# Minibinder variants against a bacterial DUF4154 domain-containing protein

Target, a DUF4154 domain-containing protein: MKTPYPLLVLFSLLFVTGCQTTEPSHFASIFVEAPESSSRIMRKNVTLPVSGITIPILGKELTLAEDLLNTEVVETGEPDLRVVSLLVQLNRTAAAMIMDVTRQARGKHLVLVINDEAVGIMPIEDRVVDGNLFFFVERKGKNSKEAALEISRELNRSILLIRQLEDKK

Starting minibinder, 74 residues: MEYLKTIPIEHDGFIGRVEVYRDGDLIVLRVYDEDGDLFFKVIIVNPLPKSDDELLAIVRRLLPEVRRFLAARQ

A model of the two together, with the target as the first chain:
């Protein structure tokens, strides 16, 4: 054997990485804040990881990971008071569901959950008609821009991989 | 961050320009109004747009949503 062990390990790692099928790993769902009249059985509490904001949500998600089309990071406002949002774009079916819910739930929040962890909130100030949702997002150890970029990268990769799996059926 | 180009935009009464930057593996779009003020910024992680038409389509889709978002916060 003329190949040193470090080169064999490096070559094997490159081969495994190049041949490995990557599956989606970040499954997003959107929930609506529970109304005060809802029964305790139908709701659960979720807590954001940095602010500690705790919101009761209805236990049934409004959207599934397959309903997300794309995410982007949007910055608005003055230079010294920038607001960073994660834009989530939904397909037509989910957009219709969100439109109905946001019409009825003004004053409440939508909650973005990834792999059973609440990561973001969006106040419902008016009916959302286009399925474009602006979430404020959080991640431990990250500022809001870093959190939004990291989450956008994770979600867009999972969106692509989910689409690829659906195309193979 | 590397400046790439500036693209004029006119859409639904908005007149301005889009400055396009590359920041590592990201594309950053800065959208300025006709007075030269920054209206909003978009950071695109993946997939990256491949043409000016794709860039403008992103901005055109976002313009009414950002207007609505900012109006609601007043």
């Amino acid at each position: 054997m003329k190949t040193p062990y470090p080169l064999l390990v490096l070559f094997s790692l490159l081969f495994v990485t190049g041949c490995q099928t990557t599956e989606p790993s970040h499954f997003a769902s959107i929930f609506v804040e529970a109304p005060e009249s809802s029964s305790r059985i139908m709701r659960k509490n979720v807590t954001l990881p940095v602010s500690g904001i705790t919101i009761p949500i209805l236990g049934k998600e409004l959207t599934l990971a397959e309903d997300l089309l794309n995410t982007e990071v949007v910055e608005t406002g003055e230079p010294d008071l920038r607001v960073v949002s994660l834009l989530v774009q939904l397909n037509r079916t989910a957009a219709a569901m969100i439109m109905d819910v946001t019409r009825q739930a003004r004053g409440k929040h939508l909650v973005l959950v990834i792999n059973d962890e609440a990561v973001g909130i969006m106040p419902i100030e008016d009916r959302v008609v286009d399925g474009n949702l602006f979430f404020f997002v959080e991640r431990k150890g990250k500022n809001s821009k870093e959190a939004a970029l990291e989450i956008s990268r994770e979600l867009n990769r999972s969106i692509l991989l989910i689409r690829q799996l659906e195309d193979k059926k | 961050m590397e400046y790439l180009k500036t693209i004029p935009i006119e859409h639904d009464g908005f007149i301005g320009r889009v400055e396009v930057y590359r920041d590592g593996d990201l594309i950053v779009l800065r959208v300025y109004d006709e007075d030269g003020d920054l209206f909003f910024k978009v950071i695109i992680v993946n997939p990256l747009p491949k043409s000016d038409d794709e860039l403008l389509a992103i901005v055109r889709r976002l313009l009414p949503e950002v207007r609505r978002f900012l109006a609601a916060r007043q």

The site spanned several target strands and a neighboring helix. Binder Lys41 and Ile43, on strand 4, paired backbone to backbone with target Glu75 and Val73. The binder's helix lay across target Thr76, Leu87 and Phe134, while its loops reached Arg153 and Asn156 on the target's helix. All structures and outcomes here are model predictions, untested by experiment.

## 1. L70R

Binder Leu70, on the helix, rested against target Thr76. For binding, L70R was predicted to be detrimental, and the start remained the reference, the design to beat. No reliable pose emerged, so contacts could not explain the loss.

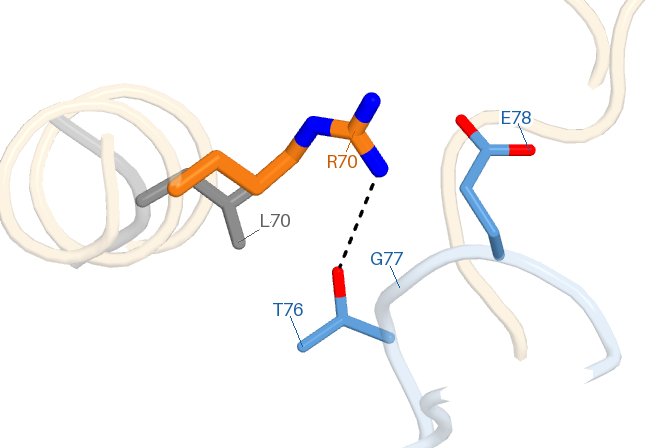
L70R near target Thr76, Gly77 and Glu78, with the old side chain gray, the new one orange and target residues blue. Each close-up shows one of several predicted models, with close polar atoms joined by dashes; the discussion ignores those that don't recur across predictions.

## 2. R73Q

Binder Arg73, near the helix's end, grazed target Val83 and Phe136. The R73Q swap greatly increased predicted affinity and was kept. Gln73 only brushed Phe136, while binder Val42 gained packing against target Glu72. Removing a charge beside nonpolar residues may have helped.

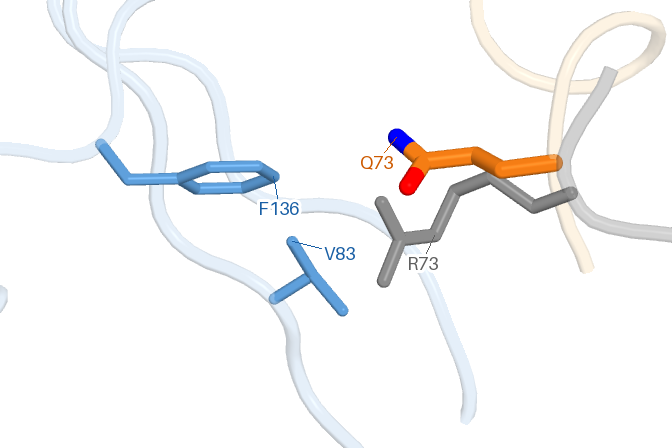
R73Q beside target Val83 and Phe136.

## 3. R61D and F69M

On the binder's helix, Arg61 formed a salt bridge with target Glu72 and a hydrogen bond with Gln89, while Phe69 lay against target Phe134 and Phe136. The binder with both swaps underperformed the reference in the model and was dropped. Asp61 merely grazed target Asn132, and Met69 kept only Phe134. Either loss could have been responsible.

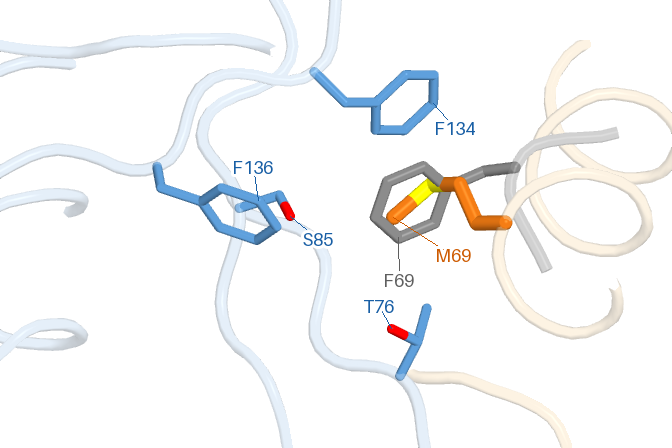
F69M among target Thr76, Ser85, Phe134 and Phe136.

## 4. F69L and A72R

Binder Phe69 contacted target Phe134 and Phe136, and Ala72, a helical turn away, skimmed target Glu125. Under these swaps, predicted binding was worse, and neither was kept. Leu69 lost Phe136, while Arg72 leaned on Glu125 without forming a salt bridge, perhaps too little compensation.

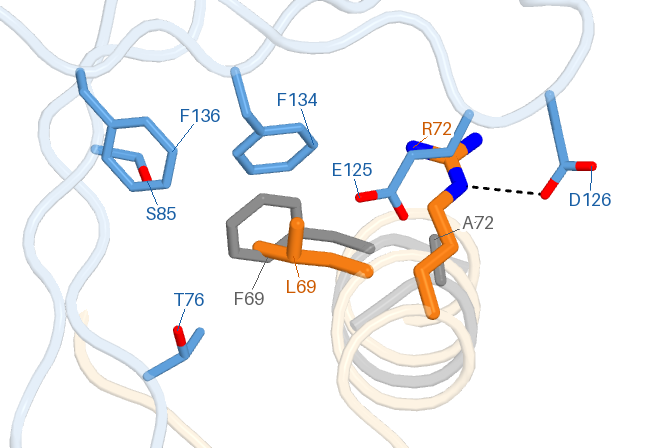
F69L and A72R near target Glu125, Phe134 and Phe136.

## 5. L26D

Binder Leu26, on strand 3, sat against target Leu149. Placed in the reference, L26D appeared favorable to predicted binding and was carried forward. Asp26 took over the salt bridge to target Arg153 from binder Asp25, and binder Val45 gained contact with target Ser152. Position 26 probably presented an acid to Arg153 more effectively.

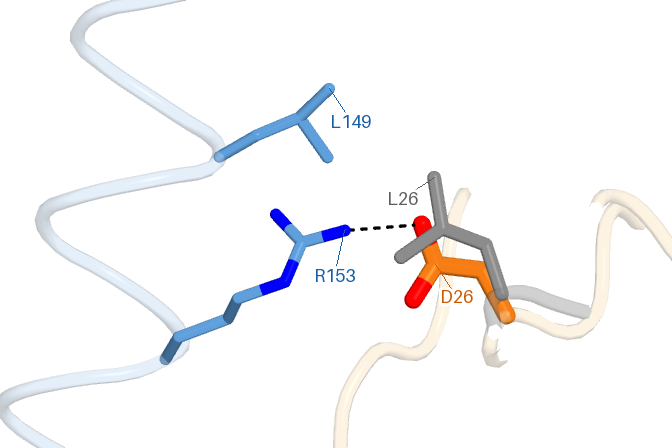
L26D beside target Leu149 and Arg153.

## 6. D26Q and Q73K

Binder Asp26 paired with target Arg153, and binder Gln73 lightly touched target Glu125. With these swaps, computed binding went down sharply, and the reference stood. Neutral Gln26 ceded the salt bridge to binder Asp25, while Lys73 put a positive charge near target Val83. Each plausibly undid an earlier gain.

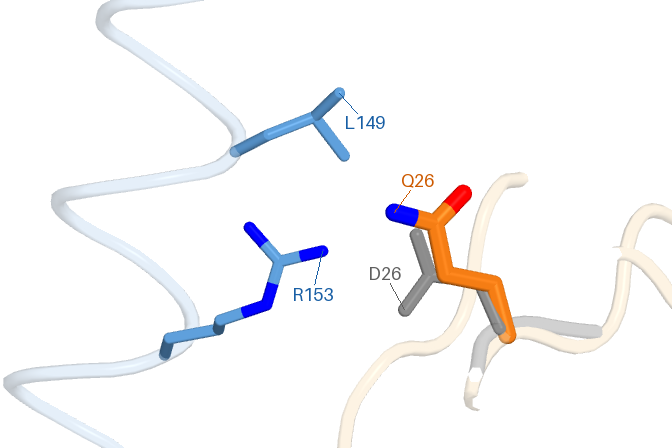
D26Q beside target Leu149 and Arg153.

## 7. R61K and E65D

On the binder's helix, Arg61 engaged target Glu72 and Gln89, and Glu65 lay against target Asn132 and Phe134. For binding, the pair was predicted to be strongly detrimental and was discarded. Lys61 lost the Glu72 salt bridge. Asp65 gained a hydrogen bond to Asn132 but stayed near the like charge of target Asp130. Preserving charge with shorter side chains was apparently insufficient.

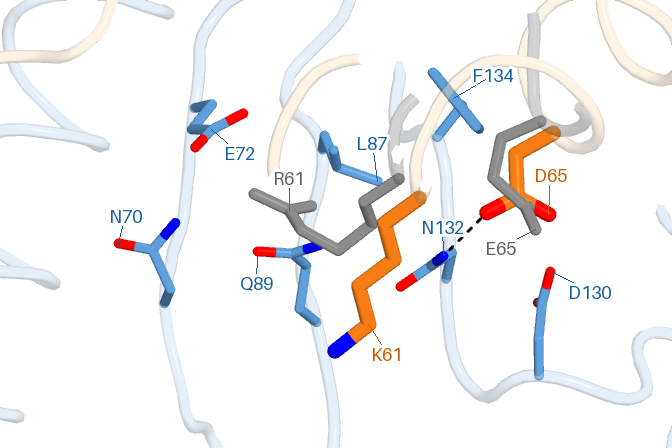
R61K and E65D near target Glu72, Gln89, Asp130, Asn132 and Phe134.

## 8. F39Y and F69Q

Binder Phe39, on strand 4, had no lasting target contact, whereas Phe69 met target Phe134 and Phe136. Together the swaps increased predicted affinity, giving a new reference. Tyr39 also lacked a partner, but Gln69 hydrogen-bonded to target Thr76 and Ser85, and binder Leu62 settled against target Val74 and Phe134. Pairing with those two hydroxyls may have outweighed the lost aromatic packing, though neither swap was tried alone.

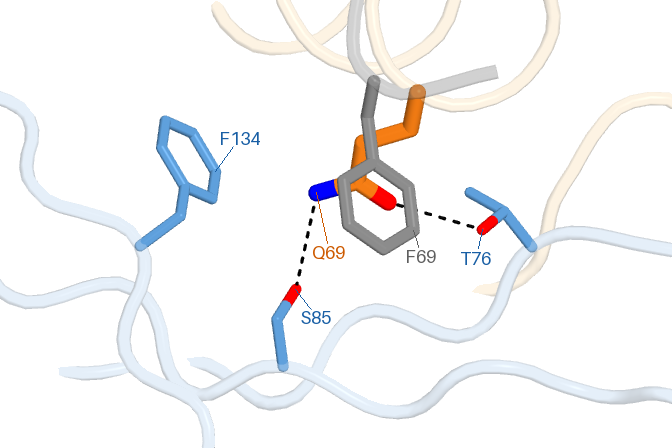
F69Q near target Thr76, Ser85 and Phe134, with the old binder laid onto the new pose.

## 9. V45T, R61N, Q69R and L70R

Binder Val45, in a loop, rested on target Arg153. Along the binder's helix, Arg61 engaged target Glu72 and Gln89, Gln69 bonded to target Thr76 and Ser85, and Leu70 skimmed target Thr76 and Gly77. This design was predicted to outbind the reference and replaced it.

Thr45 kept its packing and added hydrogen bonds to target Ser152 and Asn156, as suits a valine-sized residue with a hydroxyl. Asn61 bonded to target Asn132, Arg69 kept both hydroxyl partners, and Arg70 made no stable contact. Binder Arg68 gained a salt bridge to target Glu125. The added polar pairing probably helped, but no swap could be credited alone. L70R, unfavorable earlier, was either tolerated here or outweighed.

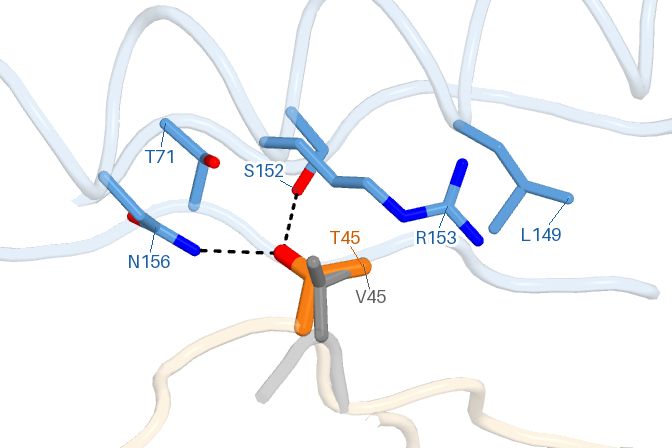
V45T near target Ser152, Arg153 and Asn156.

## 10. F40Y

Binder Phe40, on strand 4, lightly touched target Val74, Glu75 and Thr76. Under F40Y, modelled binding was worse, so Phe40 stayed. Tyr40 grazed only Thr76, and the binder adopted a different pose. The added hydroxyl may have fitted poorly beside the paired strands.

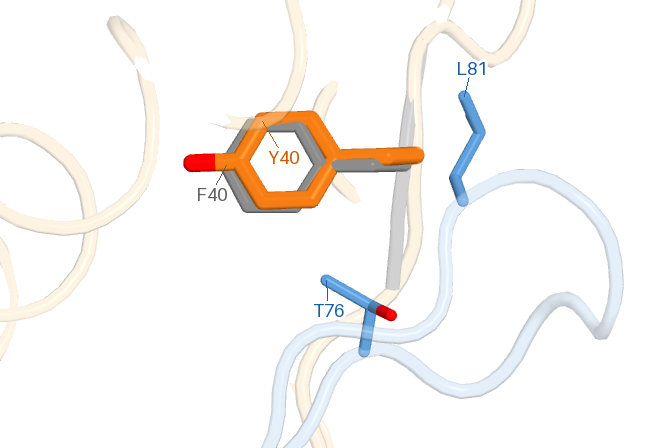
F40Y near target Thr76 and Leu81, with the old binder laid onto the new pose.

## 11. R70Y

Binder Arg70, on the helix, had no steady partner on the target. In the model, R70Y seemed inconsequential for binding and was not adopted. Tyr70 lay against target Gly77 and hydrogen-bonded to its backbone, but these contacts brought no evident benefit.

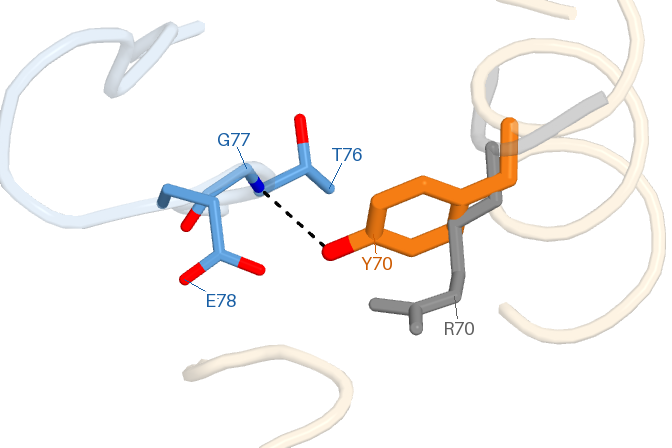
R70Y beside target Thr76, Gly77 and Glu78.

## 12. N61L

Binder Asn61 hydrogen-bonded to target Asn132. With N61L, predicted binding went down, and Asn61 was retained. Leu61 touched Asn132, but its side chain could not bond to it, a likely cost. Elsewhere, binder Ile58 gained packing against target Glu72, while binder Arg68 lost its bridge to target Glu125.

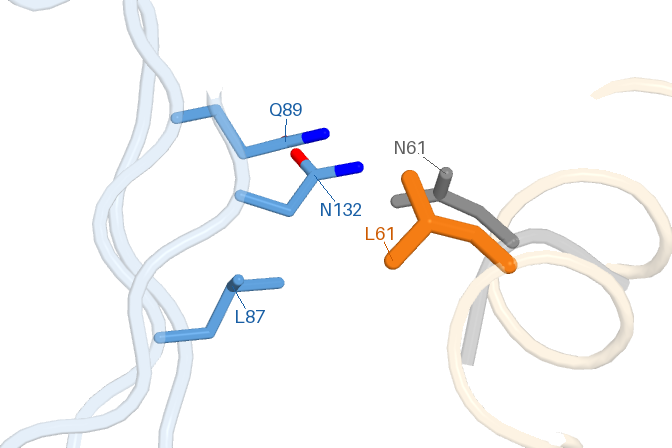
N61L among target Leu87, Gln89 and Asn132.

## 13. D26L, L38E, K41E and E65R

Binder Asp26 and Lys41 formed salt bridges with target Arg153 and Glu75, respectively. Binder Leu38, in a loop, brushed target Arg82, and binder Glu65 rested on target Phe134. For binding, this set was predicted to be highly detrimental and was dropped.

Glu38 and Arg65 gained salt bridges to target Arg82 and Asp130. However, Leu26 gave up Arg153, and Glu41 faced the like charge of Glu75, although its backbone pairing survived. Those changes probably outweighed the new bridges.

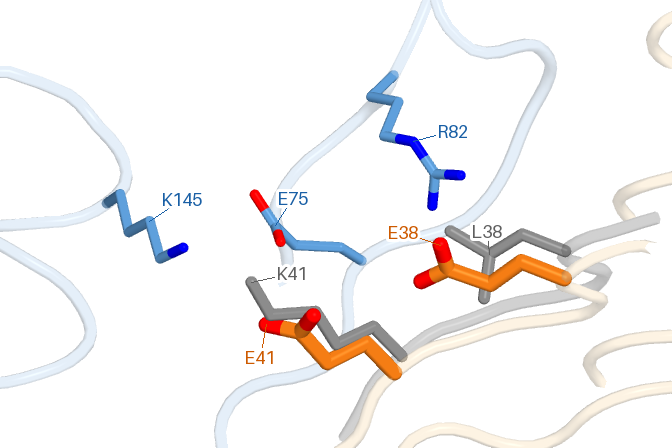
K41E and L38E near target Glu75, Arg82 and Lys145.

## 14. P8E, K41T, N61H and V66A

Binder Pro8, on strand 1, had no lasting target contact, while Lys41, Asn61 and Val66 met target Glu75, Asn132 and Thr76, respectively. The design roughly matched the reference in predicted binding and did not replace it. In a different pose, Thr41 made backbone hydrogen bonds with target Thr76 and Gly77, and His61 bonded to target Asp130. Glu8 and Ala66 had no steady partners. The new arrangement may have offset the lost contacts.

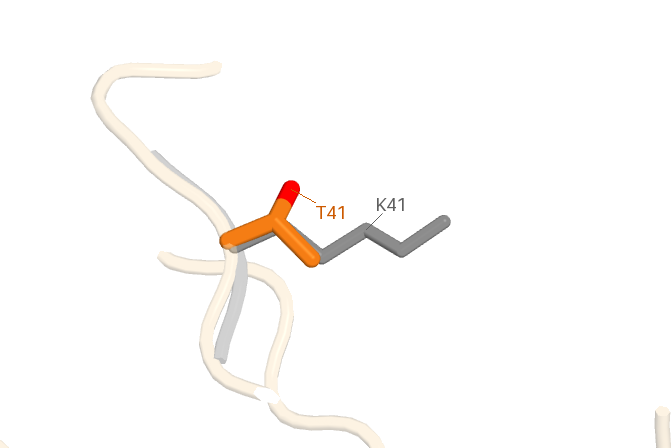
K41T, with the old binder laid onto the new pose and no target residue close enough to draw.

## 15. F40R

Binder Phe40 made only glancing contact with target Val74, Glu75 and Thr76. Placed in the reference, F40R appeared very unfavorable to computed binding and was rejected. Arg40 pressed against Thr76, the pose shifted, and the binder's helix lost contacts at Glu65, Val66 and Arg68. Taken with F40Y, this suggested that Phe40 helped seat the binder.

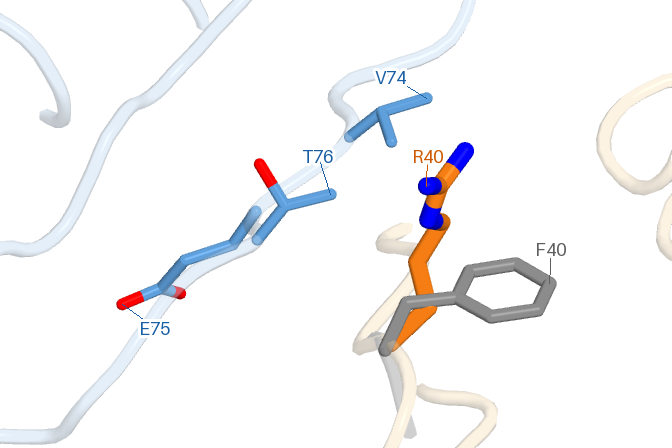
F40R beside target Val74, Glu75 and Thr76.

## 16. L38Q, N46H, I58K and R69M

In the binder's loops, Leu38 grazed target Arg82, and Asn46 grazed target Asn70 and Asn156. On its helix, Ile58 skimmed target Glu72, and Arg69 bonded to target Thr76 and Ser85. With these swaps, predicted binding fell, and the reference stood.

Gln38 still only brushed Arg82, His46 bonded to Asn70, and Lys58 formed a salt bridge with Glu72. Met69 traded its hydrogen bonds for packing against target Phe134, a plausible cost that was not isolated.

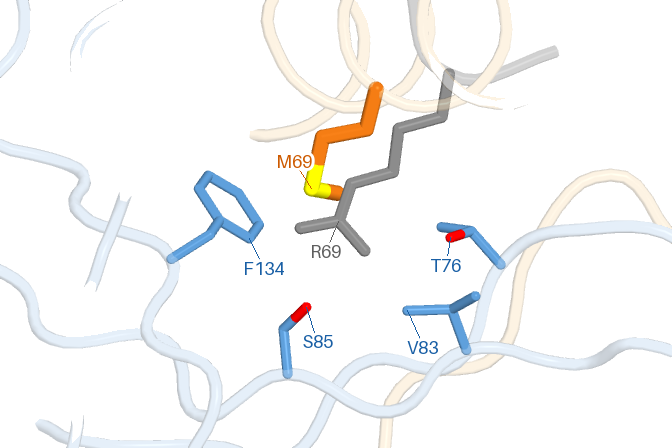
R69M among target Thr76, Val83, Ser85 and Phe134.

## What this target wants from a binder

Design 9 ranked best overall, with predicted binding far better than the start. Relative to the start, it carried L26D, F39Y, V45T, R61N, F69R, L70R and R73Q.

Final sequence: MEYLKTIPIEHDGFIGRVEVYRDGDDIVLRVYDEDGDLYFKVIITNPLPKSDDELLAIVRNLLPEVRRRRAAQQ

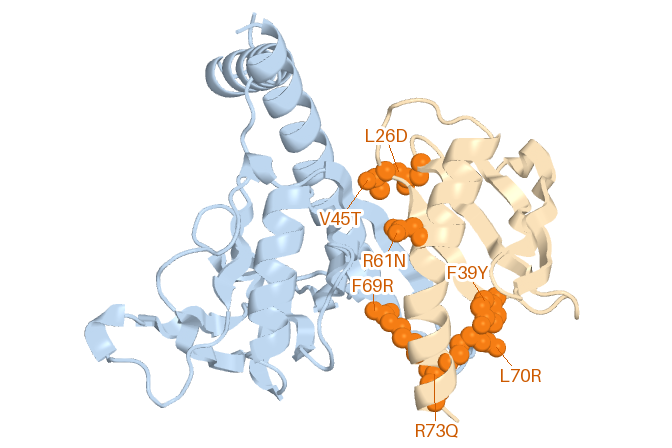
The final complex, with the target pale blue, the binder pale orange and side chains that differ from the start as orange spheres.

The predictions favored a binder whose Lys41 and Ile43 paired with the target strand at Glu75 and Val73, backed by nonpolar packing from binder Leu62 and Val66. Single swaps supported an acid at binder position 26 facing target Arg153, phenylalanine at 40, asparagine over leucine at 61, and glutamine over arginine at 73. Combined swaps pointed, less firmly, to threonine at 45 for target Ser152 and Asn156, and a long hydrogen-bonding side chain at 69 for target Thr76 and Ser85.

The predictions disfavored tyrosine or arginine at binder position 40, positive charge at 73 and, more tentatively, an acid at 41. Extra salt bridges at 38, 58 or 65 did not rescue designs that gave up established polar partners.